Designing a helical binder against a helix-hairpin-helix domain protein

The target was a DNA polymerase helix-hairpin-helix motif domain-containing protein from Eubacteriales, and the sequence used may be only one domain of it. Helix-hairpin-helix motifs are best known for binding DNA. What follows about structures, and about which candidates did better, is likely but unverified: it was all computed from a structural model, not measured.

Target sequence: MFPKAHAVAYVMMAWRIAWYKVFYPLEYYCAFFSIRASSFNYDTMCFGKETLENHMKNITMKPKDMQTGRESDTLKDMRIVQEMYARGFEFLPIDLKIAQDVNFQIIDGKIMPALSTIEGLGDKAATAILLATKDGAFLSKDDFKQRTKTSQTVIDKLSEYGILGDIPQSNQLSFI

The site lay mostly on target helices. One stretch, from Ala7 to Phe23, offered a greasy, aromatic surface that included Tyr10, Val11, Met12, Trp15, Trp19 and Val22. Around it sat charged target residues: Lys4, Lys21, Arg36, Lys76, Glu83 and Arg87. A binder here had to cover the greasy strip and also suit the charges at its edges.

The starting binder was a minibinder of 69 residues with three helices. Helix 1 and helix 2 covered Trp15 between them, helix 2 also ran along Ala14, Ala18 and Val22, and helix 3 rested near Ala7 and Tyr10.

Starting binder sequence: DNEEIYREFVEFIEINRELMPEKDFKLVIEYAVDYLKFMLEDYGLDDDVEELVEDMIDYLEDVLEELNQ

Co-folded model of the target and the binder:
Amino acid sequence: MFPKAHAVAYVMMAWRIAWYKVFYPLEYYCAFFSIRASSFNYDTMCFGKETLENHMKNITMKPKDMQTGRESDTLKDMRIVQEMYARGFEFLPIDLKIAQDVNFQIIDGKIMPALSTIEGLGDKAATAILLATKDGAFLSKDDFKQRTKTSQTVIDKLSEYGILGDIPQSNQLSFI
Amino acid sequence: DNEEIYREFVEFIEINRELMPEKDFKLVIEYAVDYLKFMLEDYGLDDDVEELVEDMIDYLEDVLEELNQ
């Protein structure tokens, strides 16, 4: 038989969490996105308030009974991100040299998302990227693919987002 | 006993109202209400505990309404 909490305990817990959210907002959002958010998505959530709200509208235009469970969960996380933007906080672009596989980080008053938040990139693949990055710089997209075992679809996305920088497609020399 | 608990809660809120700027106090209350409502939905509270928590939420919402005037 599990003990049940007293009403005072619930209210004081809620108050402490709320107080923390008001006075330590970056720490709150960073921890929430790392631990509690189940459907955080870099592609839709981290490119500013306008982009976020456009994606939210695509979901909310449907009747609630027509929304998938995944869409409903994603919308809950999007509302937290919307709140964060409304309070004046921002994300940093993911930087391979600094980003972690599954945990968000506070850097210079902004939040850098985890690698695993990129659509199509799971936790295992994010860890592989983190480990490969520690072994040295990537010489090309082909080098990245070989060392990380990442799908070409995800590599194209990372390149589109600027995460891979200016590296060439292959290690081979090419004539201009 | 529940009346005493509720009165102590009201006093706690009134003390906190004086310890921080009104805008911060308003935000703390808004977030506390949101979390309490989440807990009511997801936790299996006894009926008497649930009722007292609902009364506390009602008080907090009344405070918010006053602050929004």
């Amino acid at each position: 038989m599990f003990p049940k909490a007293h009403a005072v305990a619930y209210v004081m817990m809620a108050w402490r969490i709320a107080w923390y959210k008001v006075f330590y907002p970056l720490e709150y959002y960073c921890a929430f996105f790392s631990i509690r958010a189940s459907s955080f998505n870099y592609d839709t959530m981290c490119f500013g308030k306008e982009t976020l709200e456009n994606h939210m509208k695509n979901i909310t235009m449907k009747p609630k009974d027509m929304q998938t469970g995944r869409e409903s969960d994603t919308l809950k996380d999007m509302r937290i991100v919307q709140e964060m933007y409304a309070r004046g906080f921002e994300f940093l672009p993911i930087d391979l040299k600094i980003a972690q596989d599954v945990n968000f980080q506070i850097i210079d008053g902004k939040i850098m998302p985890a690698l695993s938040t990129i659509e199509g990139l799971g936790d295992k693949a994010a860890t592989a990227i983190l480990l490969a990055t520690k072994d040295g710089a990537f010489l090309s997209k082909d080098d990245f693919k070989q060392r990380t075992k990442t799908s070409q679809t995800v590599i194209d996305k990372l390149s589109e987002y600027g995460i891979l920088g200016d590296i060439p497609q292959s290690n081979q020399l090419s004539f201009i | 006993d529940n009346e005493e608990i509720y009165r102590e809660f009201v006093e706690f809120i009134e003390i906190n109202r004086e310890l921080m700027p009104e805008k911060d106090f308003k935000l703390v209350i808004e977030y506390a209400v949101d979390y309490l409502k989440f807990m009511l939905e997801d936790y299996g509270l006894d009926d008497d505990v649930e009722e007292l928590v609902e009364d506390m939420i009602d008080y907090l919402e009344d405070v918010l309404e006053e602050l929004n005037q």

The first candidate carried three replacements in the binder: Phe12Lys, Leu36Arg and Asp46Ser. Phe12, on helix 1, had packed against the target's Met12 and Trp15. Leu36, on helix 2, had packed against Val11 and Ala14, while Asp46, in a loop, had no steady contact. Modelled in complex with the target, this candidate was seemingly a weaker binder, so the baseline stayed as it was. None of the new side chains could be placed with confidence. A likely reason is that two positive charges had replaced greasy groups on a greasy surface.

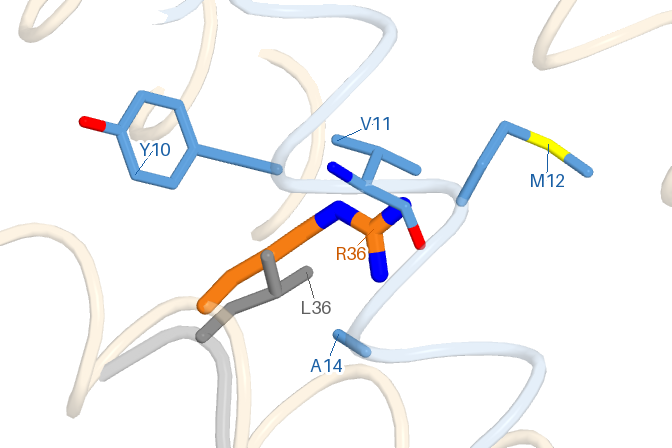
Binder replacement Leu36Arg laid onto the earlier design's pose, near target residues Tyr10, Val11, Met12 and Ala14; the old side chain is gray, the new one orange and the target blue. Each close-up shows one of several predicted models, with close polar atoms joined by dashes; the text follows the consensus of the predictions, so the two can differ.

The next candidate combined Ile29Val and Tyr31Leu, both on helix 2. Ile29 had packed on the target's Trp15, and Tyr31 had lain across Ala18, Lys21, Val22 and Glu83. Predicted affinity diminished versus the baseline, which was kept. The model gave no reliable position for either new residue. Leucine lacks an aromatic ring, which may have cost cover over that mixed patch, but the pair was not separated.

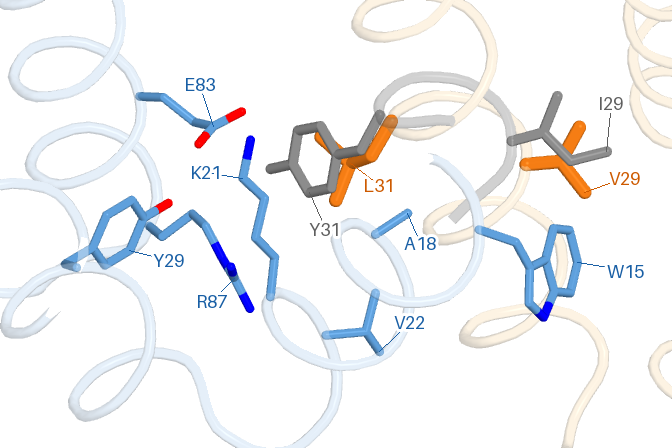
Binder replacements Tyr31Leu and Ile29Val, with target residues Trp15, Ala18, Lys21, Val22, Glu83 and Arg87 among those drawn.

Helix 3 came next, with Val49Thr and Val53Ile. Val49 had packed on the target's Ala7 and Tyr10, and Val53 on Ala7. Once both were introduced, the modelled interaction between binder and target strengthened, and this candidate became the baseline. Thr49 kept Ala7, while Ile53 now packed on Tyr10. The larger isoleucine probably reached the tyrosine ring more easily, though the gain belonged to the pair.

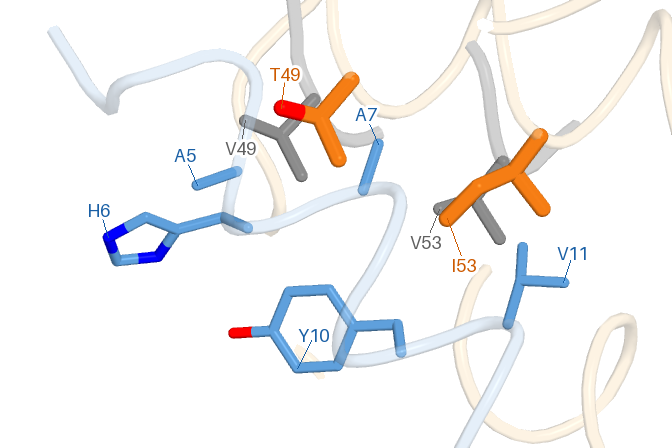
Binder replacements Val49Thr and Val53Ile beside target residues Ala7, Tyr10 and Val11.

A candidate with Ala32Val and Tyr35Gln returned to helix 2. Ala32 had packed on the target's Trp15. Tyr35 in the baseline had packed on Ala14, Ile17 and Ala18 and hydrogen-bonded to Tyr28. This variant was seemingly a much weaker binder in the model, and the baseline stood. Neither new side chain had a trustworthy placement. Valine is bulkier than alanine and may have crowded Trp15, but the loss of Tyr35 could equally have mattered.

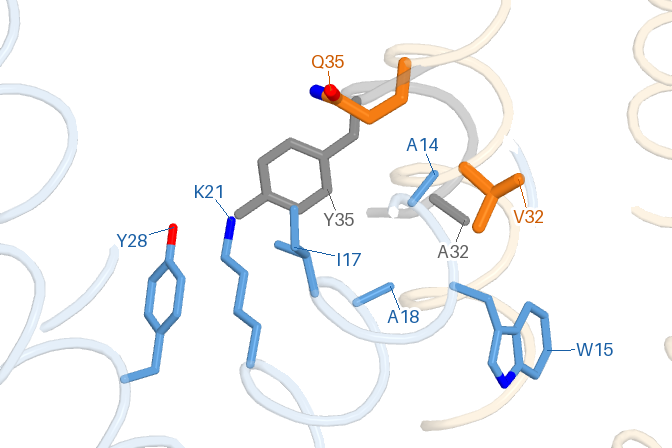
Binder replacements Tyr35Gln and Ala32Val, drawn with target residues Ala14, Trp15, Ile17, Ala18 and Tyr28.

The following candidate paired Leu27Arg with Tyr35Lys. Leu27, on helix 2, had packed on the target's Val22; Tyr35 had the contacts just described. Predicted affinity fell far below that of the baseline, which was retained. Again the new residues could not be positioned confidently. Both replacements added positive charge, a plausible handicap beside greasy Val22 and near the target's own Arg36.

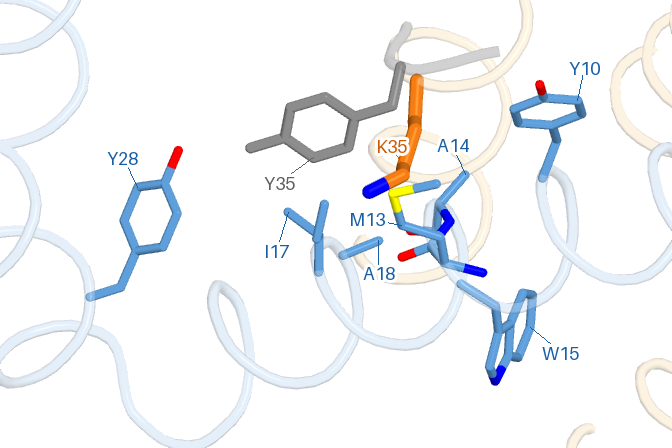
Binder replacement Tyr35Lys laid onto the earlier design's pose, near target residues Ala14, Ile17, Ala18 and Tyr28.

Then came Ile5Gln and Leu36Phe. Ile5, near the start of helix 1, had packed on the target's Lys4 and Val8, and Leu36 on Val11 and Ala14. With these in place, the computed interaction weakened greatly, and neither was carried forward. The model settled on no clear pose for Gln5 or Phe36. Polar glutamine was probably a poor substitute for isoleucine against Val8, although Phe36 may have shared the blame.

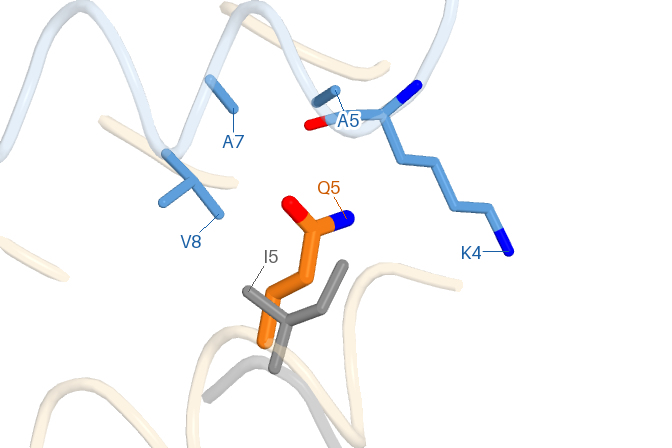
Binder replacement Ile5Gln laid onto the earlier design's pose, beside target residues Lys4, Ala7 and Val8.

Helix 3 was revisited with Thr49Tyr and Ile53Phe. In the baseline, Thr49 had packed on the target's Ala7 and Ile53 on Tyr10. The candidate was seemingly a far weaker binder by prediction, so Thr49 and Ile53 remained. No confident contacts could be read for the new rings. Two large aromatic groups were perhaps too bulky for this part of the interface.

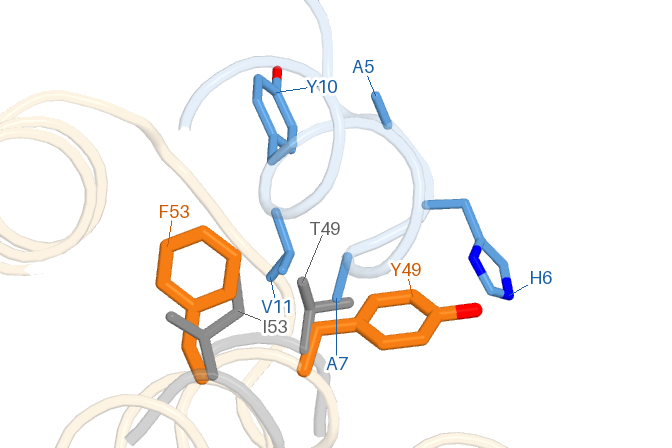
Binder replacements Thr49Tyr and Ile53Phe, with target residues Ala7, Tyr10 and Val11 among those drawn.

Tyr31Phe and Met39Gln were tried together on helix 2. Tyr31 had packed on the target's Ala18, Lys21 and Val22, and Met39 on Tyr10, Met13 and Ala14. Predicted affinity was sharply diminished versus the baseline, which did not change. Both new side chains were left without a dependable pose. Phenylalanine is close in shape to tyrosine, so the likelier trouble was polar Gln39 in a greasy pocket, but this candidate could not prove it.

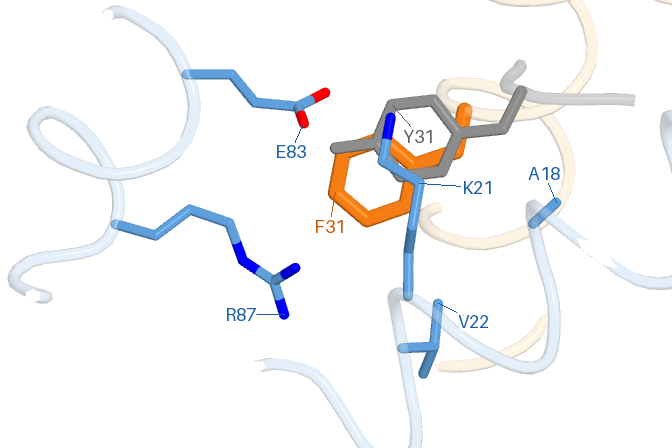
Binder replacement Tyr31Phe near target residues Ala18, Lys21, Val22, Glu83 and Arg87.

Another candidate joined Asn16Phe, on helix 1, to Asp46Gly, in the loop. Asn16 had packed on the target's Trp15, whereas Asp46 made only faint contact with Met1 and Phe2. Once they were introduced, the interaction was expected to weaken greatly, and the baseline was kept. The model could not place either residue securely. Phenylalanine is larger than asparagine and not polar, and either difference may have hurt at position 16.

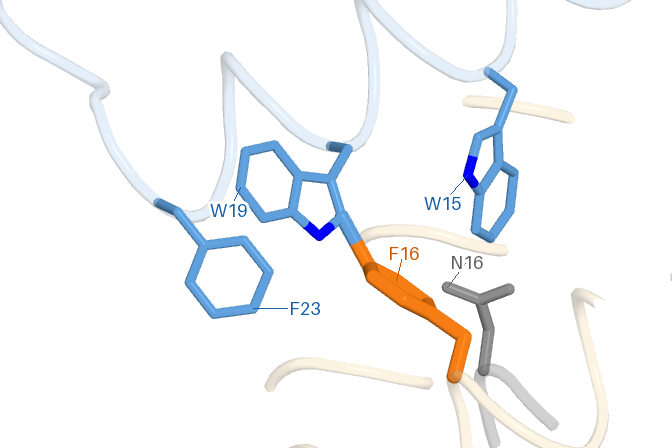
Binder replacement Asn16Phe with target residues Trp15, Trp19 and Phe23.

Next, Ile13Asp on helix 1 was combined with Leu27Gly on helix 2. Ile13 had packed on the target's Trp15 and Leu27 on Val22. In the modelled complex this was seemingly a much weaker binder, and the baseline held. No firm contacts were found for the new residues. The pair put a charge where a greasy side chain had been and removed another side chain entirely, so a loss of greasy contact was the probable cause.

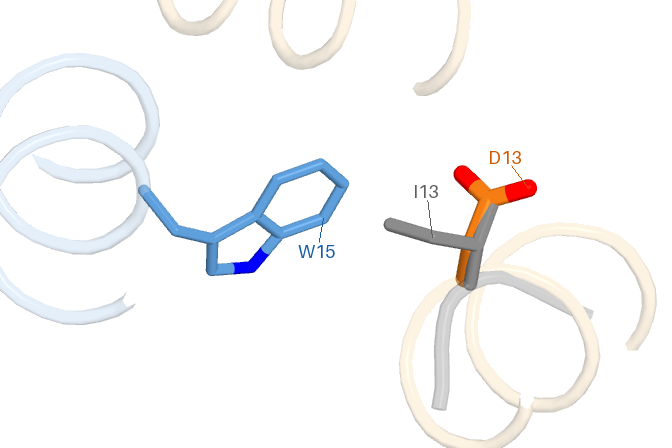
Binder replacement Ile13Asp laid onto the earlier design's pose, facing target residue Trp15.

Phe12Leu and Met56Val formed the following candidate. Phe12 had packed on the target's Met12 and Trp15, and Met56, on helix 3, on Val11. Predicted affinity improved over the baseline, and both replacements were carried forward. Leu12 kept Met12 but gave up Trp15, which the binder's Phe9 now touched instead. Val56 still packed on Val11. Both new residues remained greasy, which suited the surface, but the contacts did not show which one helped.

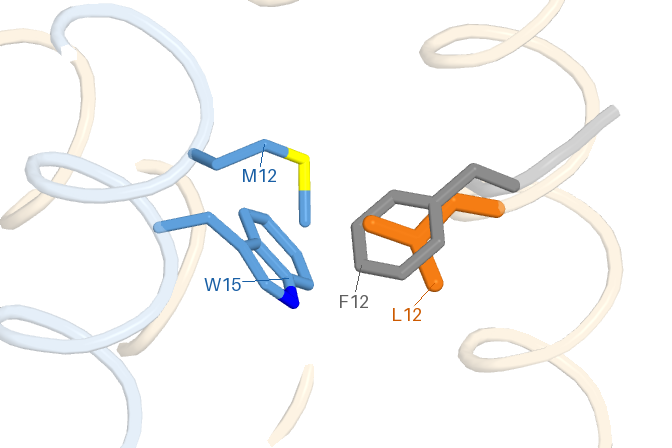
Binder replacement Phe12Leu beside target residues Met12 and Trp15.

Asn16Phe was then tried again, this time with Leu52Ile on helix 3. Asn16 had still packed on the target's Trp15, and Leu52 on Ala7 and Val11. The modelled interaction weakened greatly, so neither was adopted. Neither residue was confidently posed. Leucine and isoleucine are alike in size and greasiness, which again pointed suspicion at the bulky ring at 16, without settling the matter.

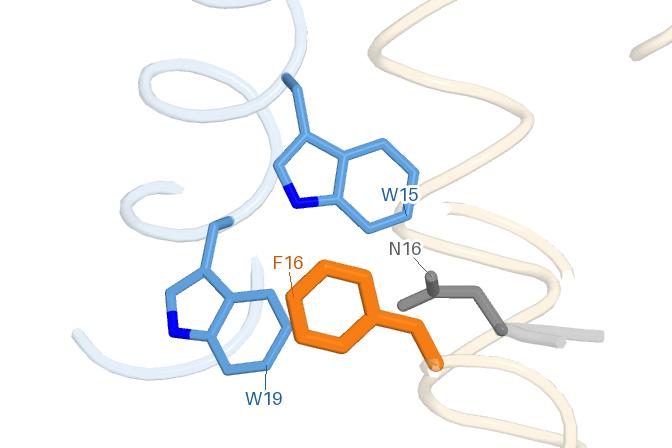
Binder replacement Asn16Phe with target residues Trp15 and Trp19.

Three replacements came next: Leu12Phe, Val28Ala and Tyr35Glu. Leu12 had packed on the target's Met12; Val28, on helix 2, on Trp15, Ala18, Trp19 and Val22; and Tyr35 on Ala14 and Ile17. The candidate was seemingly a stronger binder in the model and became the baseline. Phe12 regained Trp15 while Phe9 lost it, and Ala28 kept only Trp15. Glu35 held Ala14 and Ile17 and added a salt bridge with the target's Arg36. The binder's Tyr31 now also met Arg87. The paired opposite charges at Glu35 and Arg36 were a likely benefit, though three changes had arrived together.

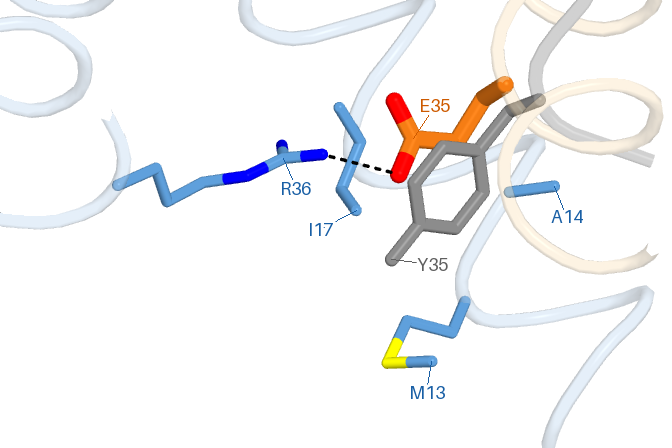
Binder replacement Tyr35Glu near target residues Met13, Ala14, Ile17 and Arg36.

The next candidate held Ala32Asp and Met39Pro, both on helix 2. Ala32 had packed on the target's Trp15, and Met39 on Tyr10, Met13 and Ala14. Predicted affinity was far lower than the baseline's, and the baseline stayed. The new residues had no confident placement. Proline commonly disrupts a helix, which may explain much of the loss, though the charge at position 32 could have added to it.

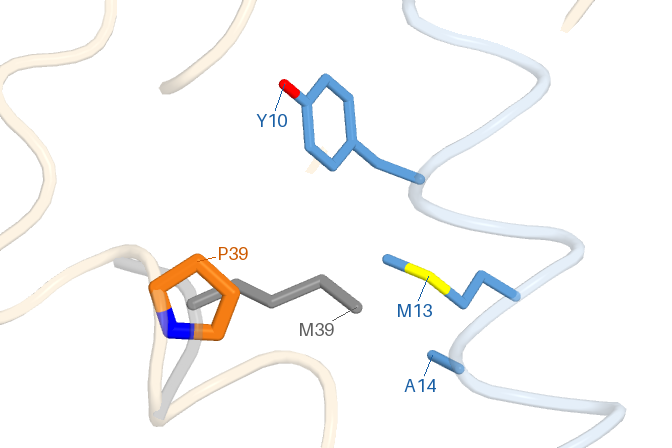
Binder replacement Met39Pro laid onto the earlier design's pose, near target residues Tyr10, Met13 and Ala14.

Phe9Glu, Leu27Ile and Met39Trp followed. Phe9, on helix 1, had packed on the target's Val11 and Met12, Leu27 on Val22, and Met39 on Tyr10, Met13 and Ala14. With all three in place, the interaction was predicted to weaken greatly, and none was kept. Here the contacts were legible. Glu9 formed a salt bridge with the target's Arg16 but lost Val11, Ile27 kept Val22, and Trp39 kept only Tyr10. The new salt bridge apparently did not make up for the greasy contacts lost.

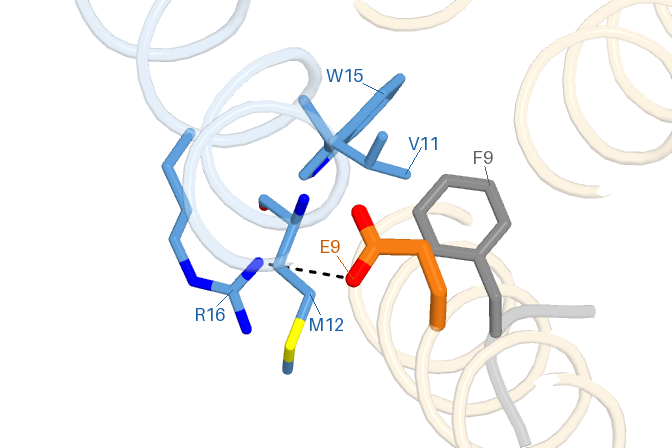
Binder replacement Phe9Glu with target residues Val11, Met12, Trp15 and Arg16.

Another set of three was Asn16Gln, Tyr31Phe and Asp34Gln. Asn16 had packed on the target's Trp15. Tyr31 had packed on Ala18, Lys21, Val22 and Arg87, with a hydrogen bond to Arg87. Asp34, on helix 2, had sat close to Glu83, a charge of the same sign. This variant was seemingly a stronger binder by prediction and became the baseline. Gln16 kept Trp15. Phe31 lost the hydrogen bond but kept its packing and added Glu83, and Gln34 hydrogen-bonded to Lys21 and Glu83. Removing the clash of like charges at 34 was a probable help, though not an isolated one.

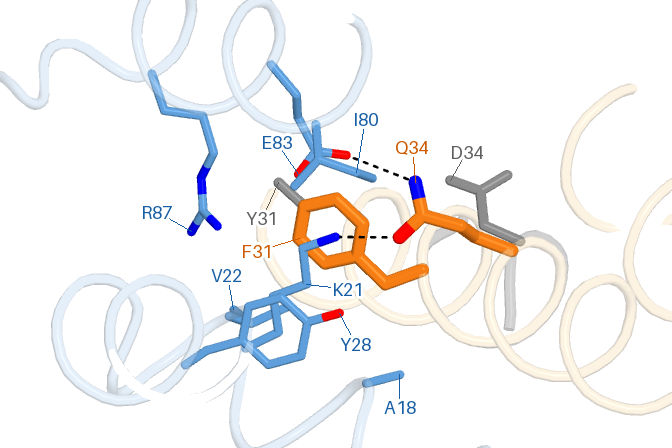
Binder replacements Tyr31Phe and Asp34Gln, with target residues Ala18, Lys21, Val22, Glu83 and Arg87 among those drawn.

Phe12Gln, Leu27Ile and Leu36Ala were then combined. Phe12 had packed on the target's Met12 and Trp15, Leu27 on Val22, and Leu36 on Ala14. Predicted affinity was much diminished versus the baseline, which was retained. Gln12 kept Met12 but not Trp15, Ile27 kept Val22, and Ala36 only grazed Ala14. The binder's Met20 picked up Trp15 and Trp19, seemingly without making up the deficit. Less greasy cover at 12 and 36 was the likely cause.

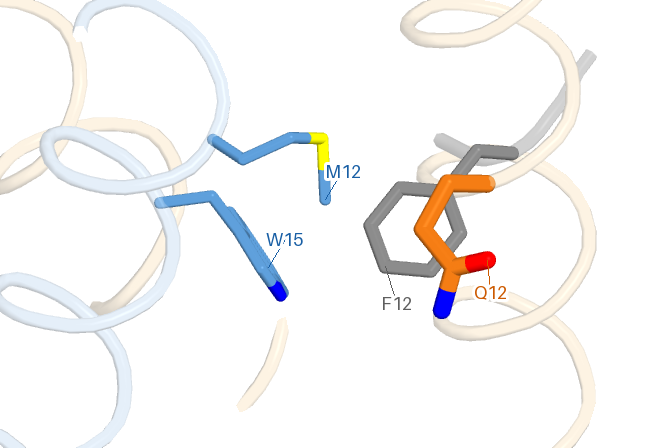
Binder replacement Phe12Gln beside target residues Met12 and Trp15.

The best design overall was therefore the candidate with Gln16, Phe31 and Gln34, built on the earlier gains. It was predicted to bind far better than the starting binder.

Best binder sequence: DNEEIYREFVEFIEIQRELMPEKDFKLAIEFAVQELKFMLEDYGLDDDTEELIEDVIDYLEDVLEELNQ

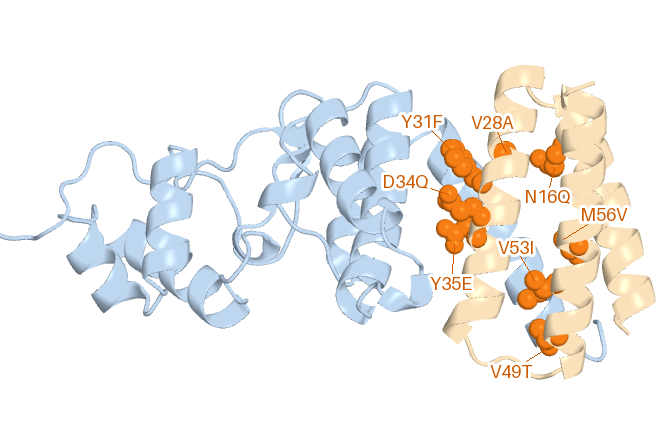
The whole final complex, with the target in pale blue, the binder in pale orange and the side chains that differ from the start as orange spheres.

Taken together, the predictions favored a binder that covers the target's greasy helix with greasy side chains and keeps its polar groups for the edges. On helix 1, Ile5, Phe9, Phe12 and Ile13 carried much of that cover. Position 12 accepted leucine or phenylalanine in improved candidates, while lysine and glutamine appeared only in weaker ones. Position 16, beside Trp15, seemed to suit a polar side chain: glutamine came in with a gain, and phenylalanine twice with large losses.

On helix 2, Leu27, Leu36 and Met39 were best left alone, since every replacement tried there came with a loss, always in company with others. Ala32 likewise did worse as valine or aspartate, which hints that a small, uncharged residue fits against Trp15. Position 31 appeared to want an aromatic ring, although phenylalanine was in one losing candidate as well as a winning one. Near the charged rim, the model favored glutamate at 35, facing Arg36, and glutamine rather than aspartate at 34, close to Glu83.

On helix 3, modest side chains looked preferable: threonine at 49, isoleucine at 53 and valine at 56, with large rings at 49 and 53 best avoided. Most of these replacements were tested in groups, so each lesson about a single position is a reasonable expectation, still to be checked one change at a time.